Replacements in a nanobody against a Lysobacter DUF952 protein

The target is a DUF952 domain-containing protein from Lysobacter: MDNLFRVISAAELALATASGLVPRCPSDERSNCVHLNHRIDVETVANLYFTPDEAPVVLEIRRSDIEEGLAFAPPTEGKPFGQVTLARPNILLTSVVAVHPLDVVQFNSLPTFKFAAGA

The starting nanobody, numbered sequentially along its chain, is: QVQLVESGGGLVRTGGSLRLSCAASGSTFGDYGFKWYRQAPGLQREWIATITPRGGVSYASSVEGRFTGSRENEETVYLYLNNLEPEDTAVYYCEVLDLDTYETYWGQGTQVTVSS

Computed backbone of the complex, before any changes:
């Protein structure tokens, strides 16, 4: 079973390091769950929600730590990715197995994130 | 269905300033991503700024340092155009991403004209 992923800002990573918990984002608060992504959707999410000044990174989450409470929904009409949600208040930082970088490239003057990890 | 209102364009002299606004409504969660574009006569539409749902802002190099984007709230963003030059003359458009449906919407545009 493949691990799951979450994009967070550098500020969020600092909070996680201090507290031991990956912080909730506004979307988590609205839905009262934790949002995660499949590896193939990481670039899309990074580009929808982050800018380079936020210095986002990609957390890889050990699936075996979070198997209970996971829910998967396919993309609905118009959505660029399916939903992965976890029925828990937070993810423990100890469940993060890797912190991956995002590269920034320019595409038609638009800064664009690229996620190269996972070969 | 998302409704989108752009405003703030006009005629200004070189060195002048304007504030453009873009207000969206109609999403279930009221949560939007915003991008600003402009199109001068005879040119392709040019991306100039992104304002993310989280409040992060990025700029095209052509406007960085002169233009400032900000999020007033979840439904409204501004683009402050400072130190305007005749080359900034264009129709300015707001593109809005509805984060409930991931559909995008475009405004009608607001004309900015910079006279020498």
């Amino acid at each position: 079973m493949d691990n799951l992923f979450r994009v967070i800002s550098a500020a969020e990573l600092a909070l996680a390091t201090a507290s031991g918990l990956v912080p909730r984002c506004p979307s988590d608060e609205r839905s009262n769950c934790v949002h995660l992504n499949h590896r193939i959707d990481v670039e899309t999410v990074a580009n929808l929600y982050f800018t380079p000044d936020e210095a986002p990174v990609v957390l890889e989450i050990r699936r075996s730590d979070i198997e209970e409470g996971l829910a998967f929904a396919p993309p609905t009409e118009g959505k660029p990715f399916g939903q992965v949600t976890l029925a828990r208040p937070n993810i423990l930082l100890t469940s993060v197995v890797a912190v991956h970088p995002l590269d920034v490239v320019q595409f038609n003057s638009l800064p664009t994130f690229k996620f190269a990890a996972g070969a | 269905q998302v409704q989108l209102v752009e405003s703030g364009g006009g005629l200004v002299r070189t060195g002048g300033s304007l504030r453009l606004s873009c207000a969206a409504s109609g999403s279930t969660f009221g949560d939007y991503g915003f991008k600003w574009y402009r199109q001068a006569p005879g040119l392709q539409r040019e991306w100039i700024a992104t304002i993310t749902p989280r409040g992060g802002v990025s700029y095209a190099s052509s406007v960085e340092g002169r233009f400032t984007g900000s999020r007033e709230n979840e439904e409204t963003v501004y683009l402050y155009l400072n130190n305007l030059e005749p080359e900034d003359t264009a129709v300015y458009y707001c593109e809005v991403l509805d984060l409930d449906t991931y559909e995008t919407y475009w405004g009608q545009g607001t004309q900015v004209t910079v006279s020498s």

All structures and outcomes here are computed predictions, not measurements.

R54Y, in CDR2, leaves the binder's predicted hold on the target looser than at the start. The arginine forms salt bridges with the target's E12 and E54 and lies against its Y49 and F50. Tyrosine cannot supply that charge, which may be why the variant has no reliable placement.

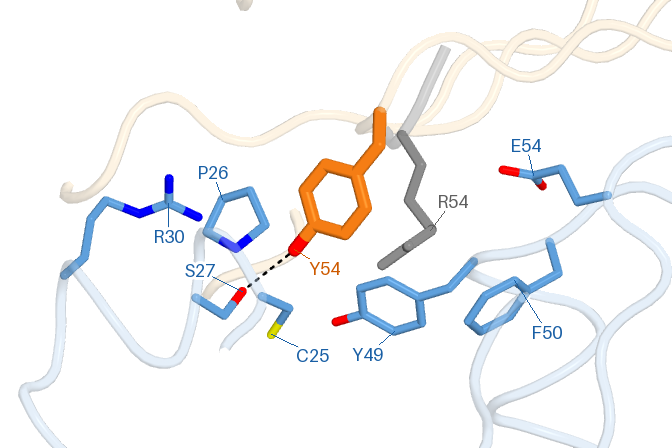
R54Y near the target's Y49, F50 and E54, with the old side chain gray, the new one orange and target residues blue. Dashes in these pictures mark polar contacts in a single prediction; a bond that most other predictions lack is treated as absent in the text.

F29W, R54K and Y102I together are predicted to weaken binding greatly. In the starting binder, F29 of CDR1 rests on the target's R30, while Y102 of CDR3 contacts its L48, K79, P80 and F81 and hydrogen-bonds to its Y49. With three contact residues changed and no dependable pose, the loss cannot be assigned to one.

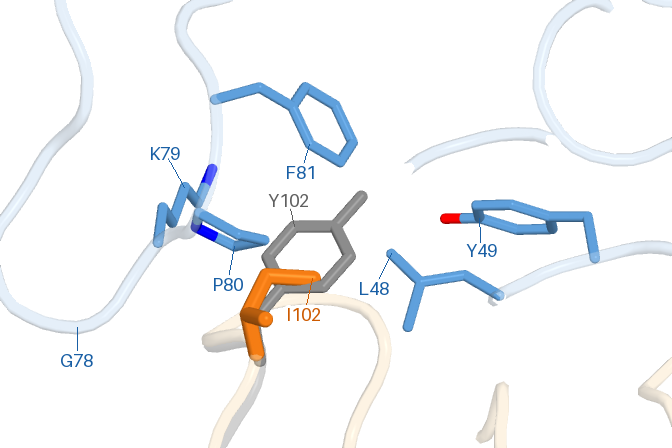
Y102I, laid onto the earlier design's pose, near the target's L48, Y49 and K79 to F81.

T28I, G33F and Y102F together likely disfavor complex formation strongly. Neither CDR1 position has a steady target contact beforehand, and phenylalanine at 102 keeps the ring but drops the hydroxyl. The modelled complex is too uncertain to show which change matters.

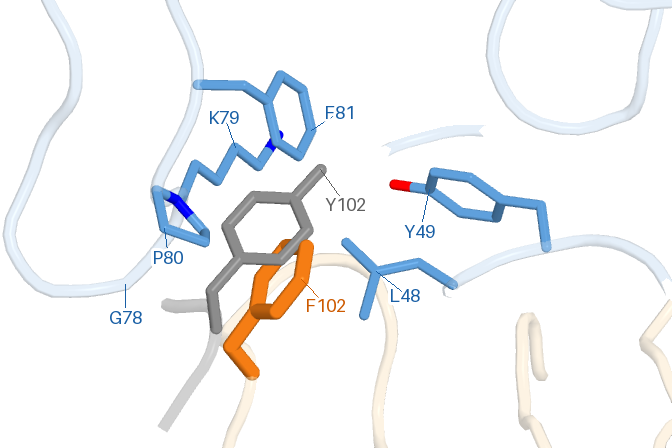
Y102F near the target's L48, Y49 and K79 to F81.

With S58Y, L99Q and D100S, the binder is predicted to grip far worse. Originally, S58 of CDR2 meets the target's T51, and in CDR3, L99 meets its Y49 and D100 grazes its K79. Added bulk, lost hydrophobic surface or lost charge could each contribute, but no trustworthy pose emerges.

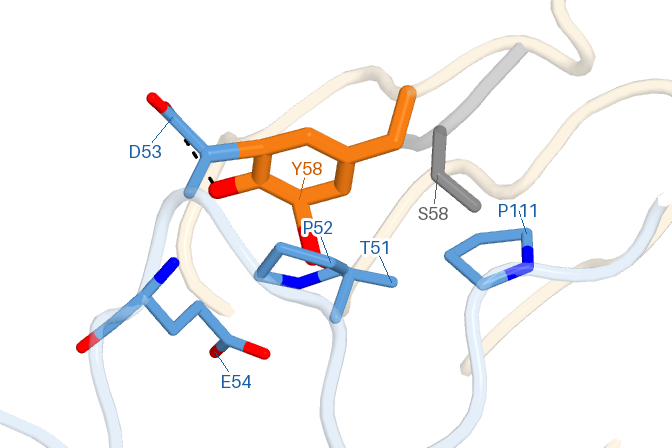
S58Y near the target's T51 to E54 and P111.

When D100L alone is introduced, predicted binding declines sharply and the binder's placement becomes uncertain. The aspartate's faint contact with the target's K79 does not explain so large a loss.

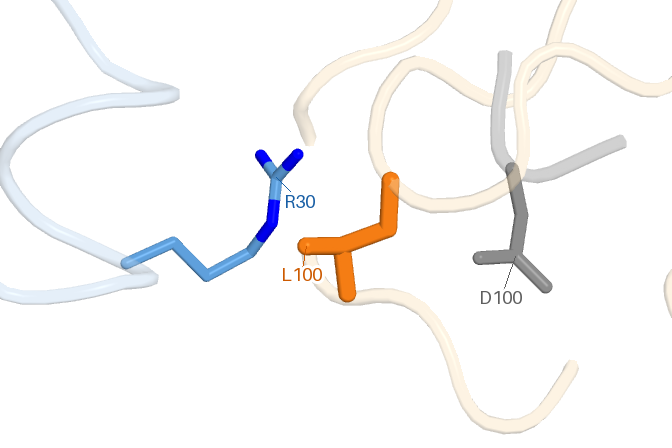
D100L beside the target's R30.

In the G56L variant, modelled recognition is far poorer than in the best design so far, still the starting sequence. This CDR2 glycine just brushes the target's T51 and E54. Leucine may crowd them or strain the loop, though there is no firm pose to confirm either.

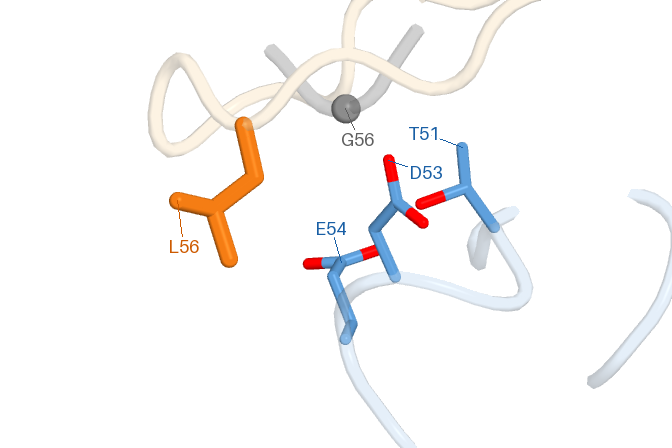
G56L near the target's T51, D53 and E54.

T52L leaves the predicted hold much looser, again without a settled pose. The CDR2 threonine sits against the target's Y49 and F50, where a larger side chain with no hydroxyl may fit poorly.

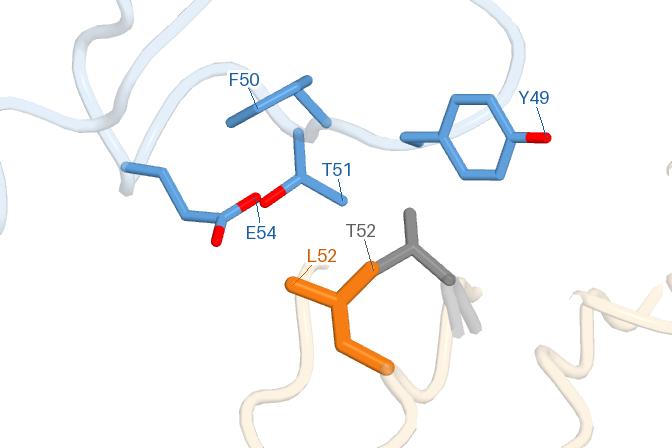
T52L near the target's Y49, F50, T51 and E54.

S58A, T101I and Y102F together are predicted to strengthen binding. Alanine keeps the contact with the target's T51, and isoleucine at CDR3 position 101 only skims its E77. F102 gives up the hydrogen bond to the target's Y49 but lies along its L48 and G78 to P80, while the binder's L99 now reaches L48 too. Better hydrophobic packing is plausible, though no replacement earns individual credit. All three are carried forward.

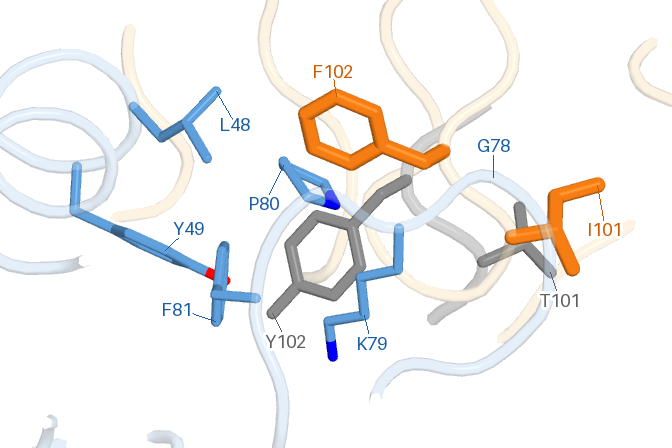
Y102F and T101I near the target's L48, Y49 and G78 to F81.

G33R likely favors complex formation by a large margin. Where glycine had no steady contact, arginine only lightly meets the target's N47 and L48, too little to explain the gain. The effect may be indirect: the binder's T52 gains contact with the target's T51 and a hydrogen bond to its E54, and the binder's D31 gains packing against the target's R30. Meanwhile the binder's P53 and R54 leave the target's Y49, and R54 loses its salt bridge to E54. G33R is kept.

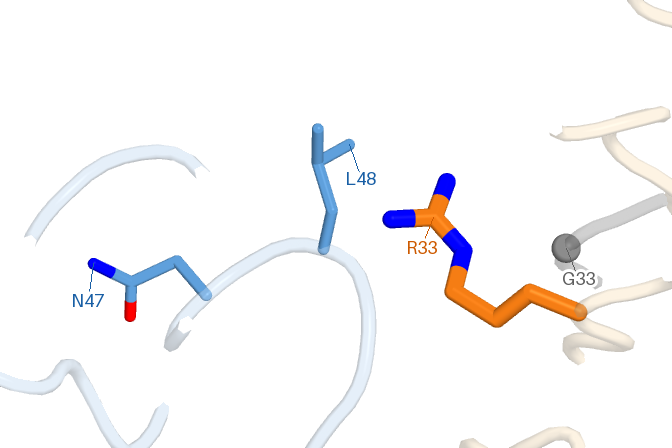
G33R beside the target's N47 and L48.

With T52S, the binder is predicted to grip better. Serine keeps the hydrogen bond to the target's E54 and the contact with its F50, while releasing its Y49 and T51. The binder's P53 returns to Y49, its F29 regains the target's R30, and its R54 no longer sits close to the target's like-charged R6. Dropping a methyl group may let the loop settle while preserving the hydroxyl. This becomes the best design so far.

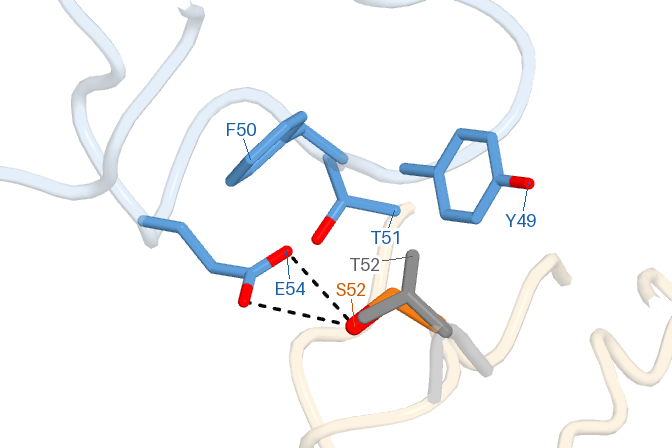
T52S near the target's Y49, F50, T51 and E54.

When R54K, G56S and I101A are introduced, predicted binding declines. Lysine preserves the salt bridge to the target's E12, and alanine grazes its E77 as isoleucine did. S56 hydrogen-bonds to the target's T51 and touches its E54, but the binder's V57 loses backbone hydrogen bonds to T51 and D53, and its S52 leaves the target's F50. Disturbance of the CDR2 backbone is a possible cause, although no replacement is isolated.

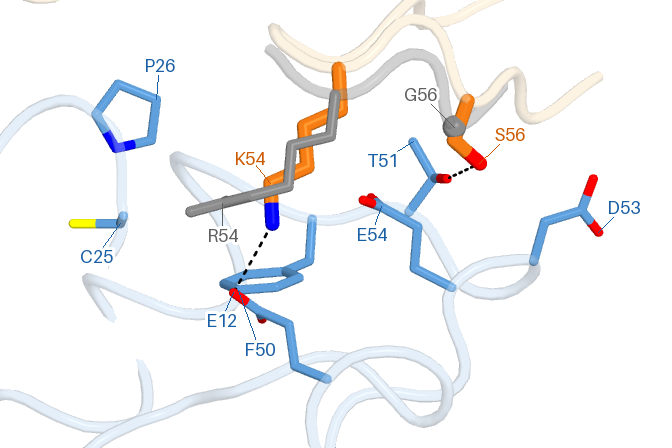
R54K and G56S near the target's E12, F50, T51, D53 and E54.

In the variant with R54G, L99E and F102L, modelled recognition is far poorer, with no credible pose. Glycine removes the salt bridge to the target's E12, glutamate puts a charge where leucine met its L48 and Y49, and position 102 loses the ring that lay on its L48 and K79 to F81. Any of these could be costly.

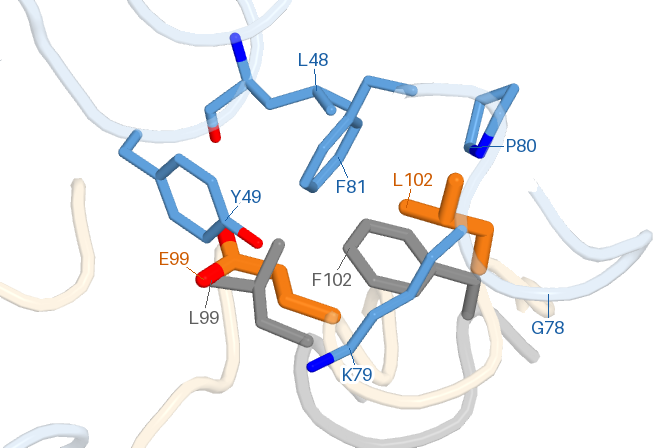
F102L and L99E near the target's L48, Y49 and G78 to F81.

D100W leaves the predicted hold about as it was. In the best design so far, the aspartate forms a salt bridge with the target's R30, and tryptophan lies against that arginine instead. An aromatic ring can pair favorably with arginine, perhaps offsetting the lost charge in a way leucine could not in the starting design. D100 stays.

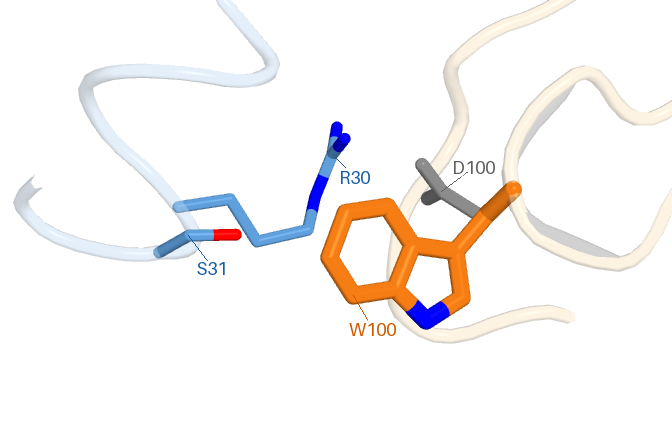
D100W near the target's R30 and S31.

R54Y, now made in the best design so far, is predicted to leave binding about unchanged. It exchanges the salt bridge to the target's E12 for contact with its Y49 and F50. The earlier loss with this replacement may reflect the arginine's larger role then, when it bridged two glutamates and already touched both rings. R54 stays.

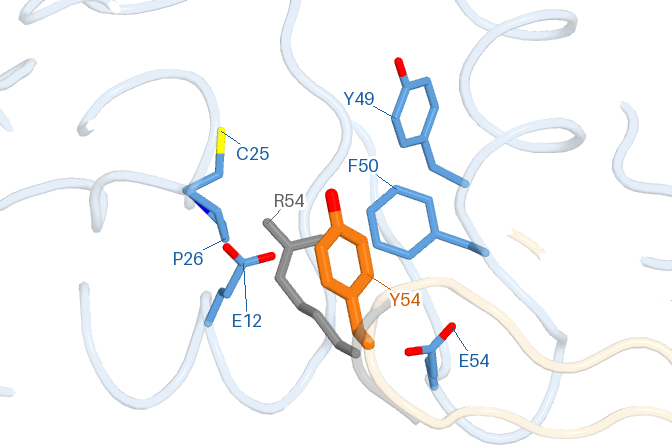
R54Y near the target's E12, Y49, F50 and E54.

S52F likely disfavors complex formation. The ring reaches the target's L48, Y49 and T51 but gives up serine's contact with F50 and hydrogen bond to E54. The binder's D31 and R54 gain contacts with Y49, yet its F29, T50 and framework W47 lose the target's R30, T51 and P111, respectively. As with leucine here, bulk without a hydroxyl seems a poor trade.

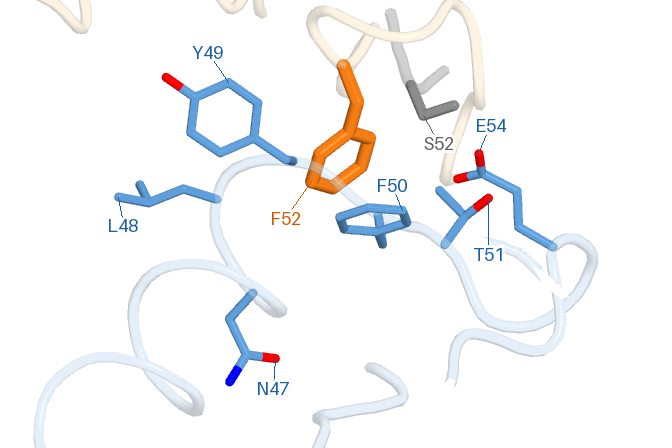
S52F near the target's L48 to T51 and E54.

With G56Q, the binder is predicted to grip far worse. Glutamine presses against the target's E54, and the binder's R54 swaps E12 for E54 while hydrogen-bonding to the backbone of the target's Y49. The binder's V57 loses its backbone hydrogen bond to the target's T51, and its S52 again leaves F50. Together with the leucine and serine variants, this suggests that the loop seats best with no side chain at 56.

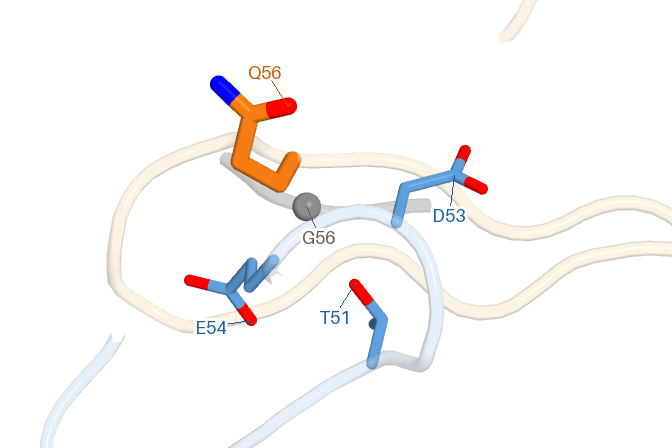
G56Q near the target's T51, D53 and E54.

The best design overall carries G33R, T52S, S58A, T101I and Y102F, and is predicted to bind far better than the start, with a confidently modelled interface: QVQLVESGGGLVRTGGSLRLSCAASGSTFGDYRFKWYRQAPGLQREWIATISPRGGVAYASSVEGRFTGSRENEETVYLYLNNLEPEDTAVYYCEVLDLDIFETYWGQGTQVTVSS

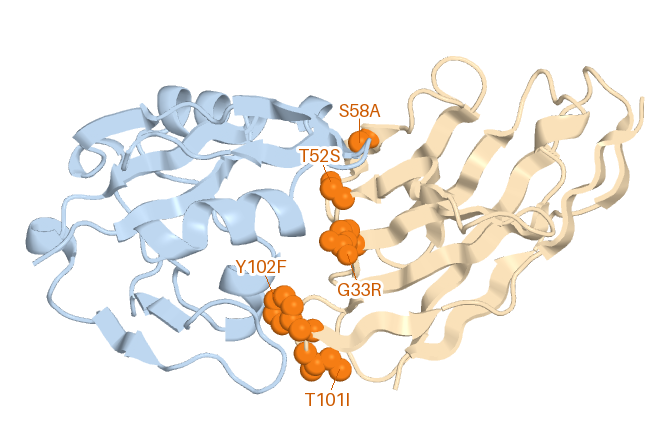
The whole final complex, with the target pale blue, the binder pale orange and side chains that differ from the start as orange spheres.

The predictions favor a binder that fits closely along the target's L48 to E54. In CDR2, that means a small hydroxyl side chain at 52 to reach the target's E54, and glycine at 56 beside V57, whose backbone bonds to the target's T51 and D53. Small residues at binder positions 50 and 58 flank that T51. In CDR3, the favored design has leucine at 99 and an aromatic ring at 102, covering the target's L48, Y49 and K79 to F81, though neither position is varied alone. Framework W47, never varied, covers the target's L110 and P111.

The predictions also favor arginine at binder position 33, despite its slight direct contact. The target's R30 is met by the binder's F29, D31 and D100, and its E12 by R54. In the final design, an aromatic residue serves about as well as the charge at either 54 or 100. The changes to avoid are bulky hydrophobic residues at 52, side chains at 56 and, at least in the starting design, leucine at 100 or tyrosine at 54.